# Side-chain swaps in an antibody Fv against a gammaproteobacterial secreted protein

## The starting design

The starting design was an antibody Fv set against a largely acidic face of a secreted protein from Gammaproteobacteria. All structures and binding effects described here were computed, not measured.

Target sequence, possibly one domain of the protein: MHKLFLLKSIAILLVFSPQSYAHFPLMNCYYEEANVTCQAGYSDGSSAIDYVVKMYDYEDNLIAKATTDKASKATFSHPNQDFYLIFDAGHESPVEVDIVEIKKR

Starting design: VH: EVQLVQSGAEVKKPGASVKVSCKASGYTFRRHIMHWVRQAPGQGLEWIGGIIPRSGRTKYRRKFQGRVTMTADTSTSTVYMELSSLRSEDTAVYYCTRRGSIKNGFPLDYWGQGTLVTVSS VL: DVQVTQSPSSLSASVGDRVTITCRSSQSLLFVLGLNFLSWYLHKPGKAPQLLIYGASNRASGVPDRFSGSGSGTDFTLTISSLQPEDFATYYCLQTSLFPLTFGQGTKVEIK

Residues are numbered sequentially along each chain. Heavy-chain Arg30 and Arg31 in CDR-H1 formed salt bridges with target Asp60 and Glu59. CDR-H2 covered the target's strand and helix from Glu96 to Glu101, while CDR-H3 met its loop from Asp82 back to Asn80. The light chain lay against target Tyr31, Ala34, His78 to Asn80, Val100 and Lys104. Each mutant was built from and compared with the best design so far, called the working design.

## Light-chain L98E

Light-chain Leu98 in CDR-L3 rested against target Lys104 and was swapped for glutamate. Of the two designs, the mutant was the stronger predicted binder, and it became the working design.

Glu98 kept the contact and added a salt bridge to the lysine. Elsewhere, heavy-chain Arg57 gained a hydrogen bond to the backbone of target Glu96, and heavy-chain Arg30 lost one to that of target Tyr58. Either the charge pairing or the removal of leucine from a polar site could have helped.

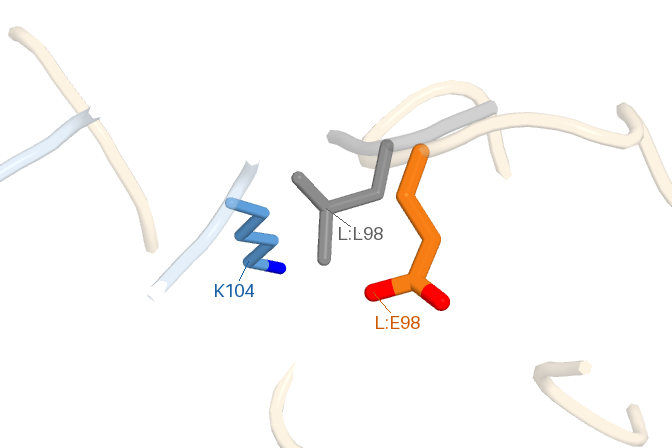
Light-chain L98E beside target Lys104, with the old side chain in gray, the new one in orange and the target in blue. Each close-up shows one of several predicted models, with close polar atoms joined by dashes; the text goes by what most predictions agree on, which may be fewer bonds.

## Heavy-chain R31N + F106R

Heavy-chain Arg31 lay against target Glu59 in a salt bridge, while heavy-chain Phe106 only grazed target Asp82 and Ile99. All told, the R31N + F106R mutant was predicted to bind far more weakly, and it was dropped.

It could not be placed reliably on the target. Asparagine lacks the charge for a salt bridge, a plausible cost, but the effects of the two swaps could not be separated.

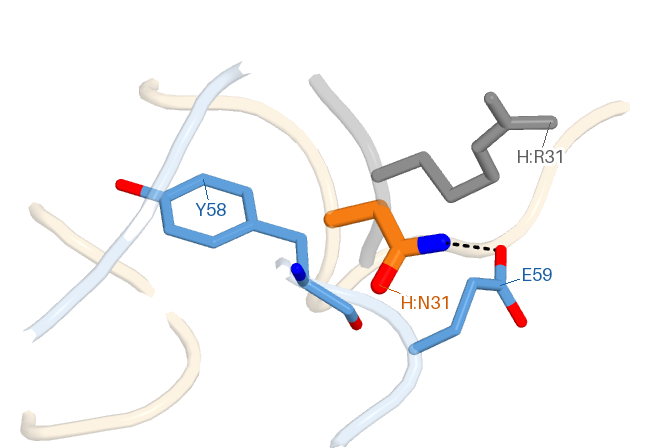
Heavy-chain R31N with target Tyr58 and Glu59.

## Heavy-chain R31E + K103S

This mutant reversed the charge facing target Glu59 and shortened heavy-chain Lys103, which had brushed target Asn80. R31E + K103S was expected to lower affinity sharply and was not kept.

No dependable pose emerged. Glutamate would probably be repelled by the target's Glu59 and Asp60. Both mutants lacking heavy-chain Arg31 fared badly, suggesting that it mattered, although neither changed it alone.

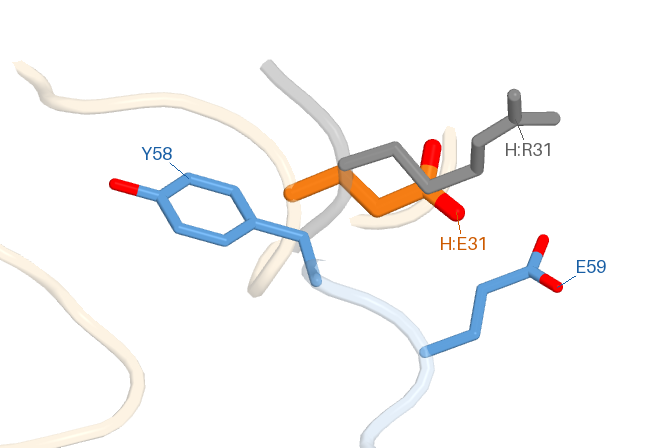
Heavy-chain R31E with target Tyr58 and Glu59.

## Light-chain E98G

Light-chain Glu98, salt-bridged to target Lys104, was swapped for glycine. The predicted binding outlook was likely neutral, and the working design kept glutamate.

Gly98 made no lasting contact with the target, so the salt bridge appeared dispensable. The earlier gain at this position may have owed more to losing leucine than to adding a charge.

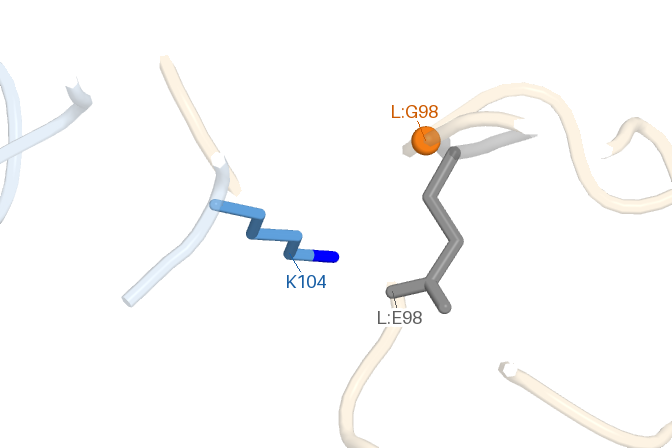
Light-chain E98G with target Lys104.

## Heavy-chain I52L

Heavy-chain Ile52 in CDR-H2 was nestled against target Tyr58, Asp98 and Val100. Introducing I52L was predicted to lower binding, so isoleucine stayed.

The mutant's position on the target was uncertain. Because leucine has the same size and similar hydrophobicity, the loss suggested that the site was sensitive to where the side chain branched.

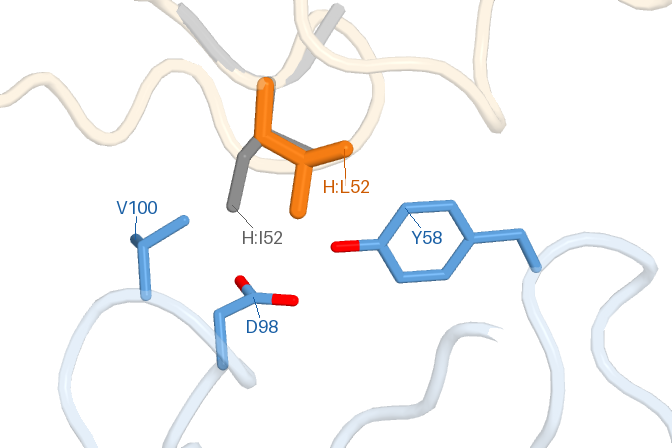
Heavy-chain I52L laid onto the earlier design's pose, with target Tyr58, Asp98 and Val100.

## Heavy-chain R54H

Heavy-chain Arg54 leaned on target Tyr84 and formed salt bridges with target Glu96 and Asp98. The R54H mutant, built from the working design, was by far the weaker predicted binder and was set aside.

Its contacts could not be assigned with confidence. Histidine is shorter than arginine and mostly uncharged at neutral pH, so it probably could neither span the acidic pair nor offset their charge.

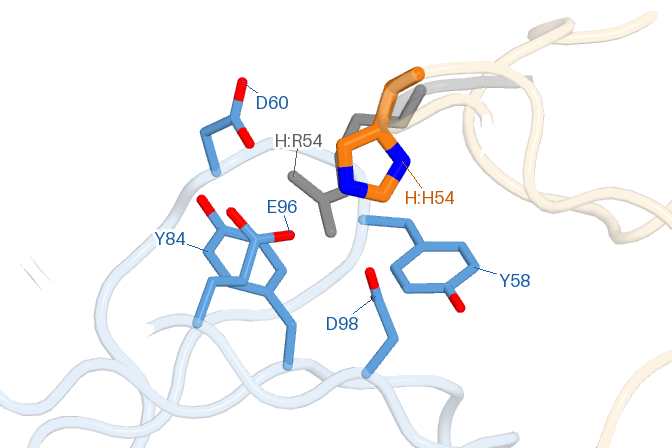
Heavy-chain R54H laid onto the earlier design's pose, with target Tyr58, Asp60, Tyr84, Glu96 and Asp98.

## Light-chain L33P

Light-chain Leu33 in CDR-L1 covered the target loop at His78, Pro79 and Asn80. Overall, the L33P mutant was computed to bind much more weakly, and leucine was retained.

No trustworthy binding arrangement was found. Proline restricts the backbone and lacks leucine's reach, so it may have both distorted CDR-L1 and uncovered the target loop.

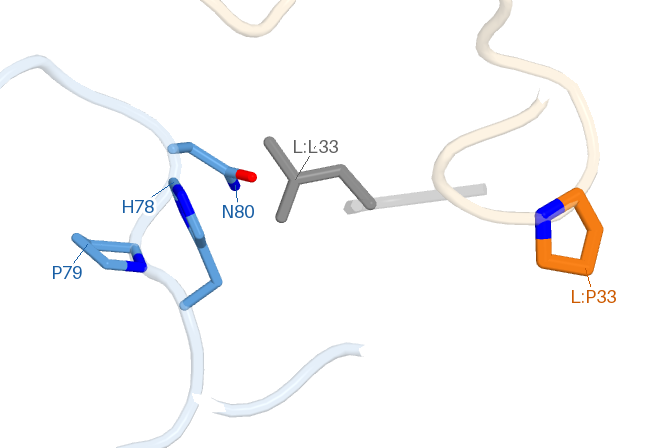
Light-chain L33P laid onto the earlier design's pose, with target His78, Pro79 and Asn80.

## Heavy-chain S55Y

Heavy-chain Ser55 in CDR-H2 formed a hydrogen bond with target Asp98. S55Y was expected to reduce affinity greatly and was not carried forward.

The mutant had no well-defined pose. Tyrosine retains a hydroxyl but holds it at the end of a large ring, which probably did not fit so close to the target strand.

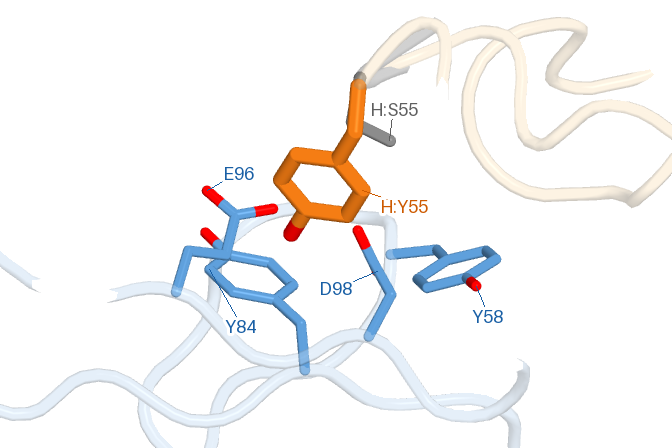
Heavy-chain S55Y laid onto the earlier design's pose, with target Tyr58, Tyr84, Glu96 and Asp98.

## Heavy-chain S55N

The same serine, still bonded to target Asp98, was swapped for asparagine. The computed outlook for binding was likely positive, and S55N joined light-chain L98E in the working design.

Asn55 hydrogen-bonded to target Glu96 instead. Nearby packing shifted: heavy-chain Arg31 picked up target Tyr58, heavy-chain Ile33 reached target Val100, and heavy-chain Ile52 traded target Tyr58 for Glu101. Heavy-chain Ile102 and light-chain Glu98 lost their packing against target Asn80 and Lys104, respectively. A compact amide seemed to suit this acidic strand, offering a hydrogen-bond donor without tyrosine's bulk.

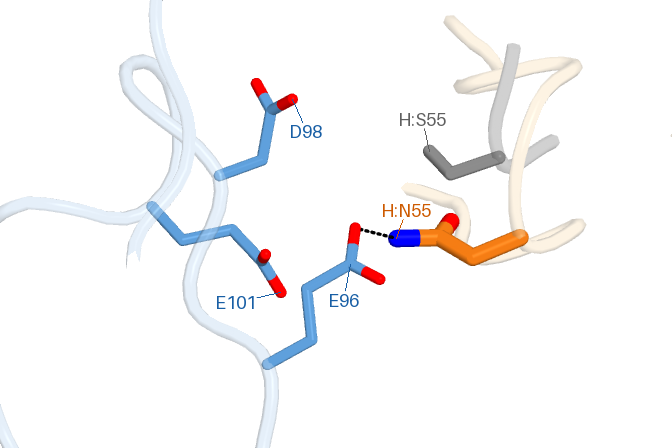
Heavy-chain S55N with target Glu96, Asp98 and Glu101.

## Heavy-chain F106V + light-chain L33I

In the working design, heavy-chain Phe106 sat against target Ile99, and light-chain Leu33 against target His78 and Asn80. Introducing F106V + L33I was predicted to weaken binding, and neither swap was kept.

Val106 made no consistent target contact, and light-chain Ile33 only skimmed the leucine's partners. Light-chain Phe31 and Val32 lost target Lys104 and His78, respectively, although heavy-chain Arg99 gained contact with target Val100. Looser packing was the likely cause, with either swap or both responsible.

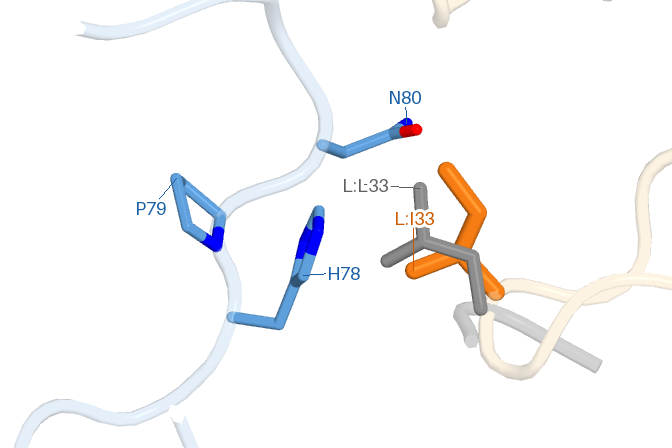
Light-chain L33I with target His78, Pro79 and Asn80.

## Light-chain F37Y

Light-chain Phe37 in CDR-L1 had no persistent contact with the target. The F37Y mutant was modelled as neither a stronger nor a weaker binder, and the working design stood.

Tyr37 did not engage the target either, which probably explained why the added hydroxyl mattered little. Heavy-chain Arg99 gained contact with target Val100 and heavy-chain Asn55 lost its hydrogen bond to target Glu96, with no evident net effect.

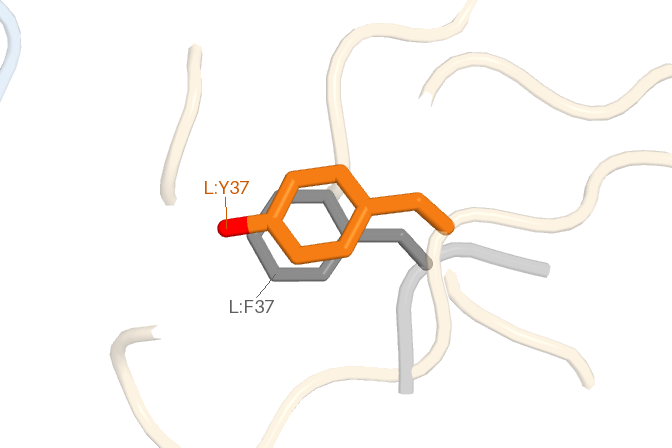
Light-chain F37Y, with no target residue close enough to be drawn.

## Heavy-chain R99Q + light-chain L101Y

Heavy-chain Arg99 in CDR-H3 formed a salt bridge with target Asp82, whereas light-chain Leu101 in CDR-L3 had no regular partner on the target. All told, the R99Q + L101Y mutant was predicted to bind far more strongly, and both swaps entered the working design.

Gln99 and Tyr101 each only grazed target Val100, and the salt bridge was gone, so these contacts did not explain the gain. The pair may have helped CDR-H3 and CDR-L3 settle together, but neither swap was tested alone.

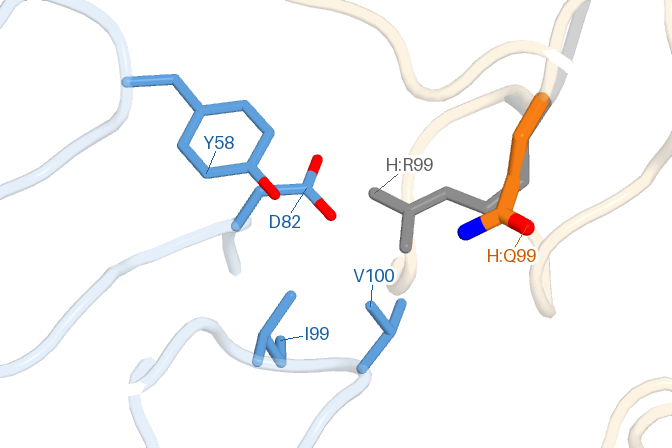
Heavy-chain R99Q with target Tyr58, Asp82, Ile99 and Val100.

## Heavy-chain S101A

Heavy-chain Ser101 in CDR-H3 was hydrogen-bonded to target Asp82 in the working design. S101A was expected to lower affinity, so serine remained.

Ala101 made only marginal contact with the aspartate. Light-chain contacts also moved: Phe31 traded target Lys104 for His78, and Val32 traded target Tyr31 and His78 for Ala34. Since the swap removed just a hydroxyl, the missing hydrogen bond was the simplest explanation.

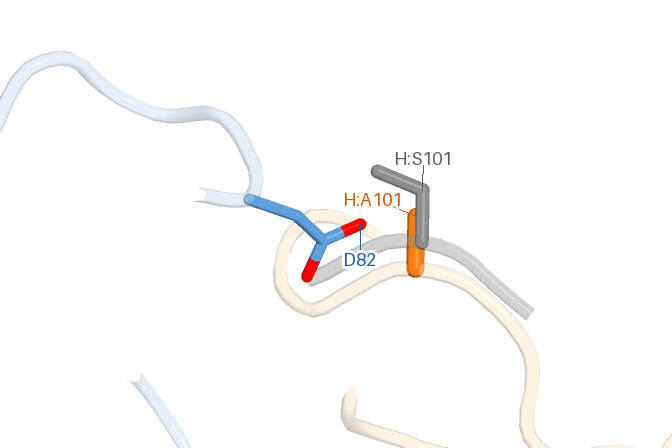
Heavy-chain S101A with target Asp82.

## Heavy-chain R54M

Heavy-chain Arg54, still against target Tyr84 and paired with target Glu96 and Asp98, was swapped for methionine. The predicted binding outlook was strongly negative, and arginine was kept.

Met54 touched target Glu96 but could form no salt bridge. Heavy-chain Asn55 lost its hydrogen bond to that residue, and packing was lost between heavy-chain Arg31 and target Glu59 and between light-chain Val32 and target Tyr31. Together with R54H, this suggested that the site needed positive charge as well as length.

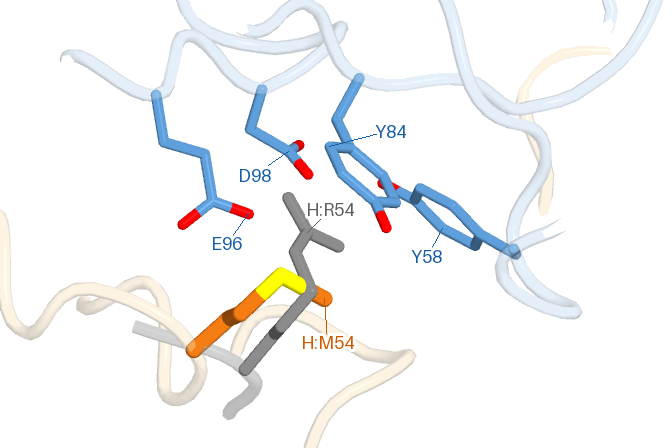
Heavy-chain R54M with target Tyr58, Tyr84, Glu96 and Asp98.

## Heavy-chain I102V

Heavy-chain Ile102 in CDR-H3 lay among target His78, Gln81, Asp82 and Ile99, with a backbone hydrogen bond to Asp82. Introducing I102V was predicted to leave binding intact, and the working design was unchanged.

Val102 preserved all of these contacts, so isoleucine's extra carbon apparently contributed little.

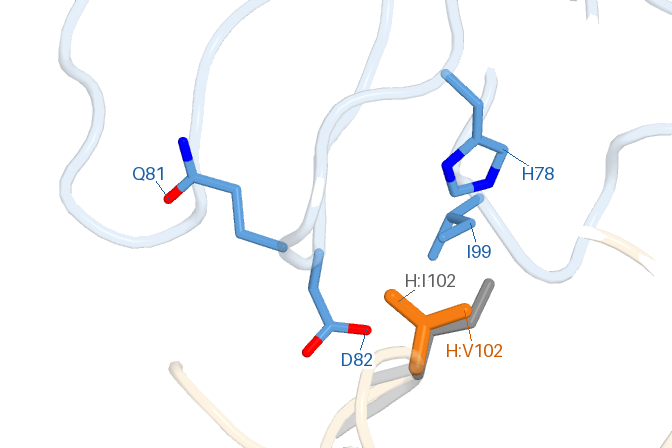
Heavy-chain I102V with target His78, Gln81, Asp82 and Ile99.

## The final design

The best design of the series carried heavy-chain S55N + R99Q and light-chain L98E + L101Y. It was predicted to bind far more strongly than the starting design, and its interface was modelled with confidence.

Final design: VH: EVQLVQSGAEVKKPGASVKVSCKASGYTFRRHIMHWVRQAPGQGLEWIGGIIPRNGRTKYRRKFQGRVTMTADTSTSTVYMELSSLRSEDTAVYYCTRQGSIKNGFPLDYWGQGTLVTVSS VL: DVQVTQSPSSLSASVGDRVTITCRSSQSLLFVLGLNFLSWYLHKPGKAPQLLIYGASNRASGVPDRFSGSGSGTDFTLTISSLQPEDFATYYCLQTSEFPYTFGQGTKVEIK

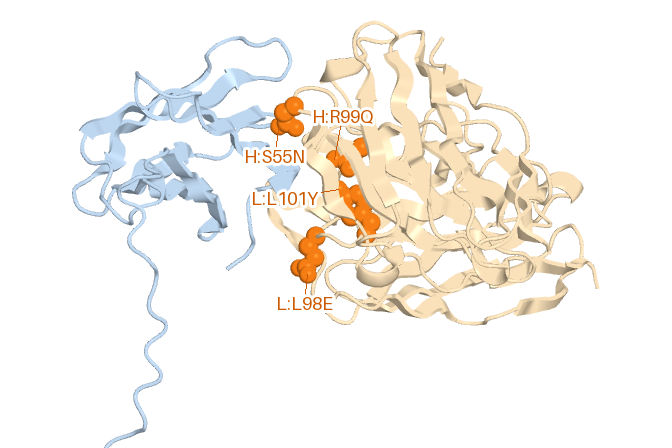
The whole final complex, with the target in pale blue, the binder in pale orange and the side chains that differ from the start as orange spheres.

## What the predictions favored

The predictions favored arginines facing the target's acidic strand and its Glu59 and Asp60 loop. The clearest case was heavy-chain Arg54 against target Glu96 and Asp98. Support for heavy-chain Arg31 came only from double mutants, and the salt bridges of heavy-chain Arg30 and Arg57 went untested. Small hydrogen-bond donors were preferred at heavy-chain 55, where asparagine met target Glu96, and heavy-chain 101, where serine met target Asp82.

Hydrophobic side chains completed the interface. Heavy-chain Ile52 and Phe106 lay on the target helix around Val100, light-chain Leu33 covered the target's His78 loop, and either isoleucine or valine served at heavy-chain 102. Not every salt bridge was needed: glycine matched glutamate at light-chain 98, and heavy-chain Gln99 with light-chain Tyr101 far outperformed the original arginine and leucine.

In the heavy chain, the predictions argued against losing the positive charge at 54 and probably 31, placing a bulky ring at 55, moving the branch at 52 or removing the hydroxyl at 101. In the light chain, they disfavored proline at 33 and leucine at 98.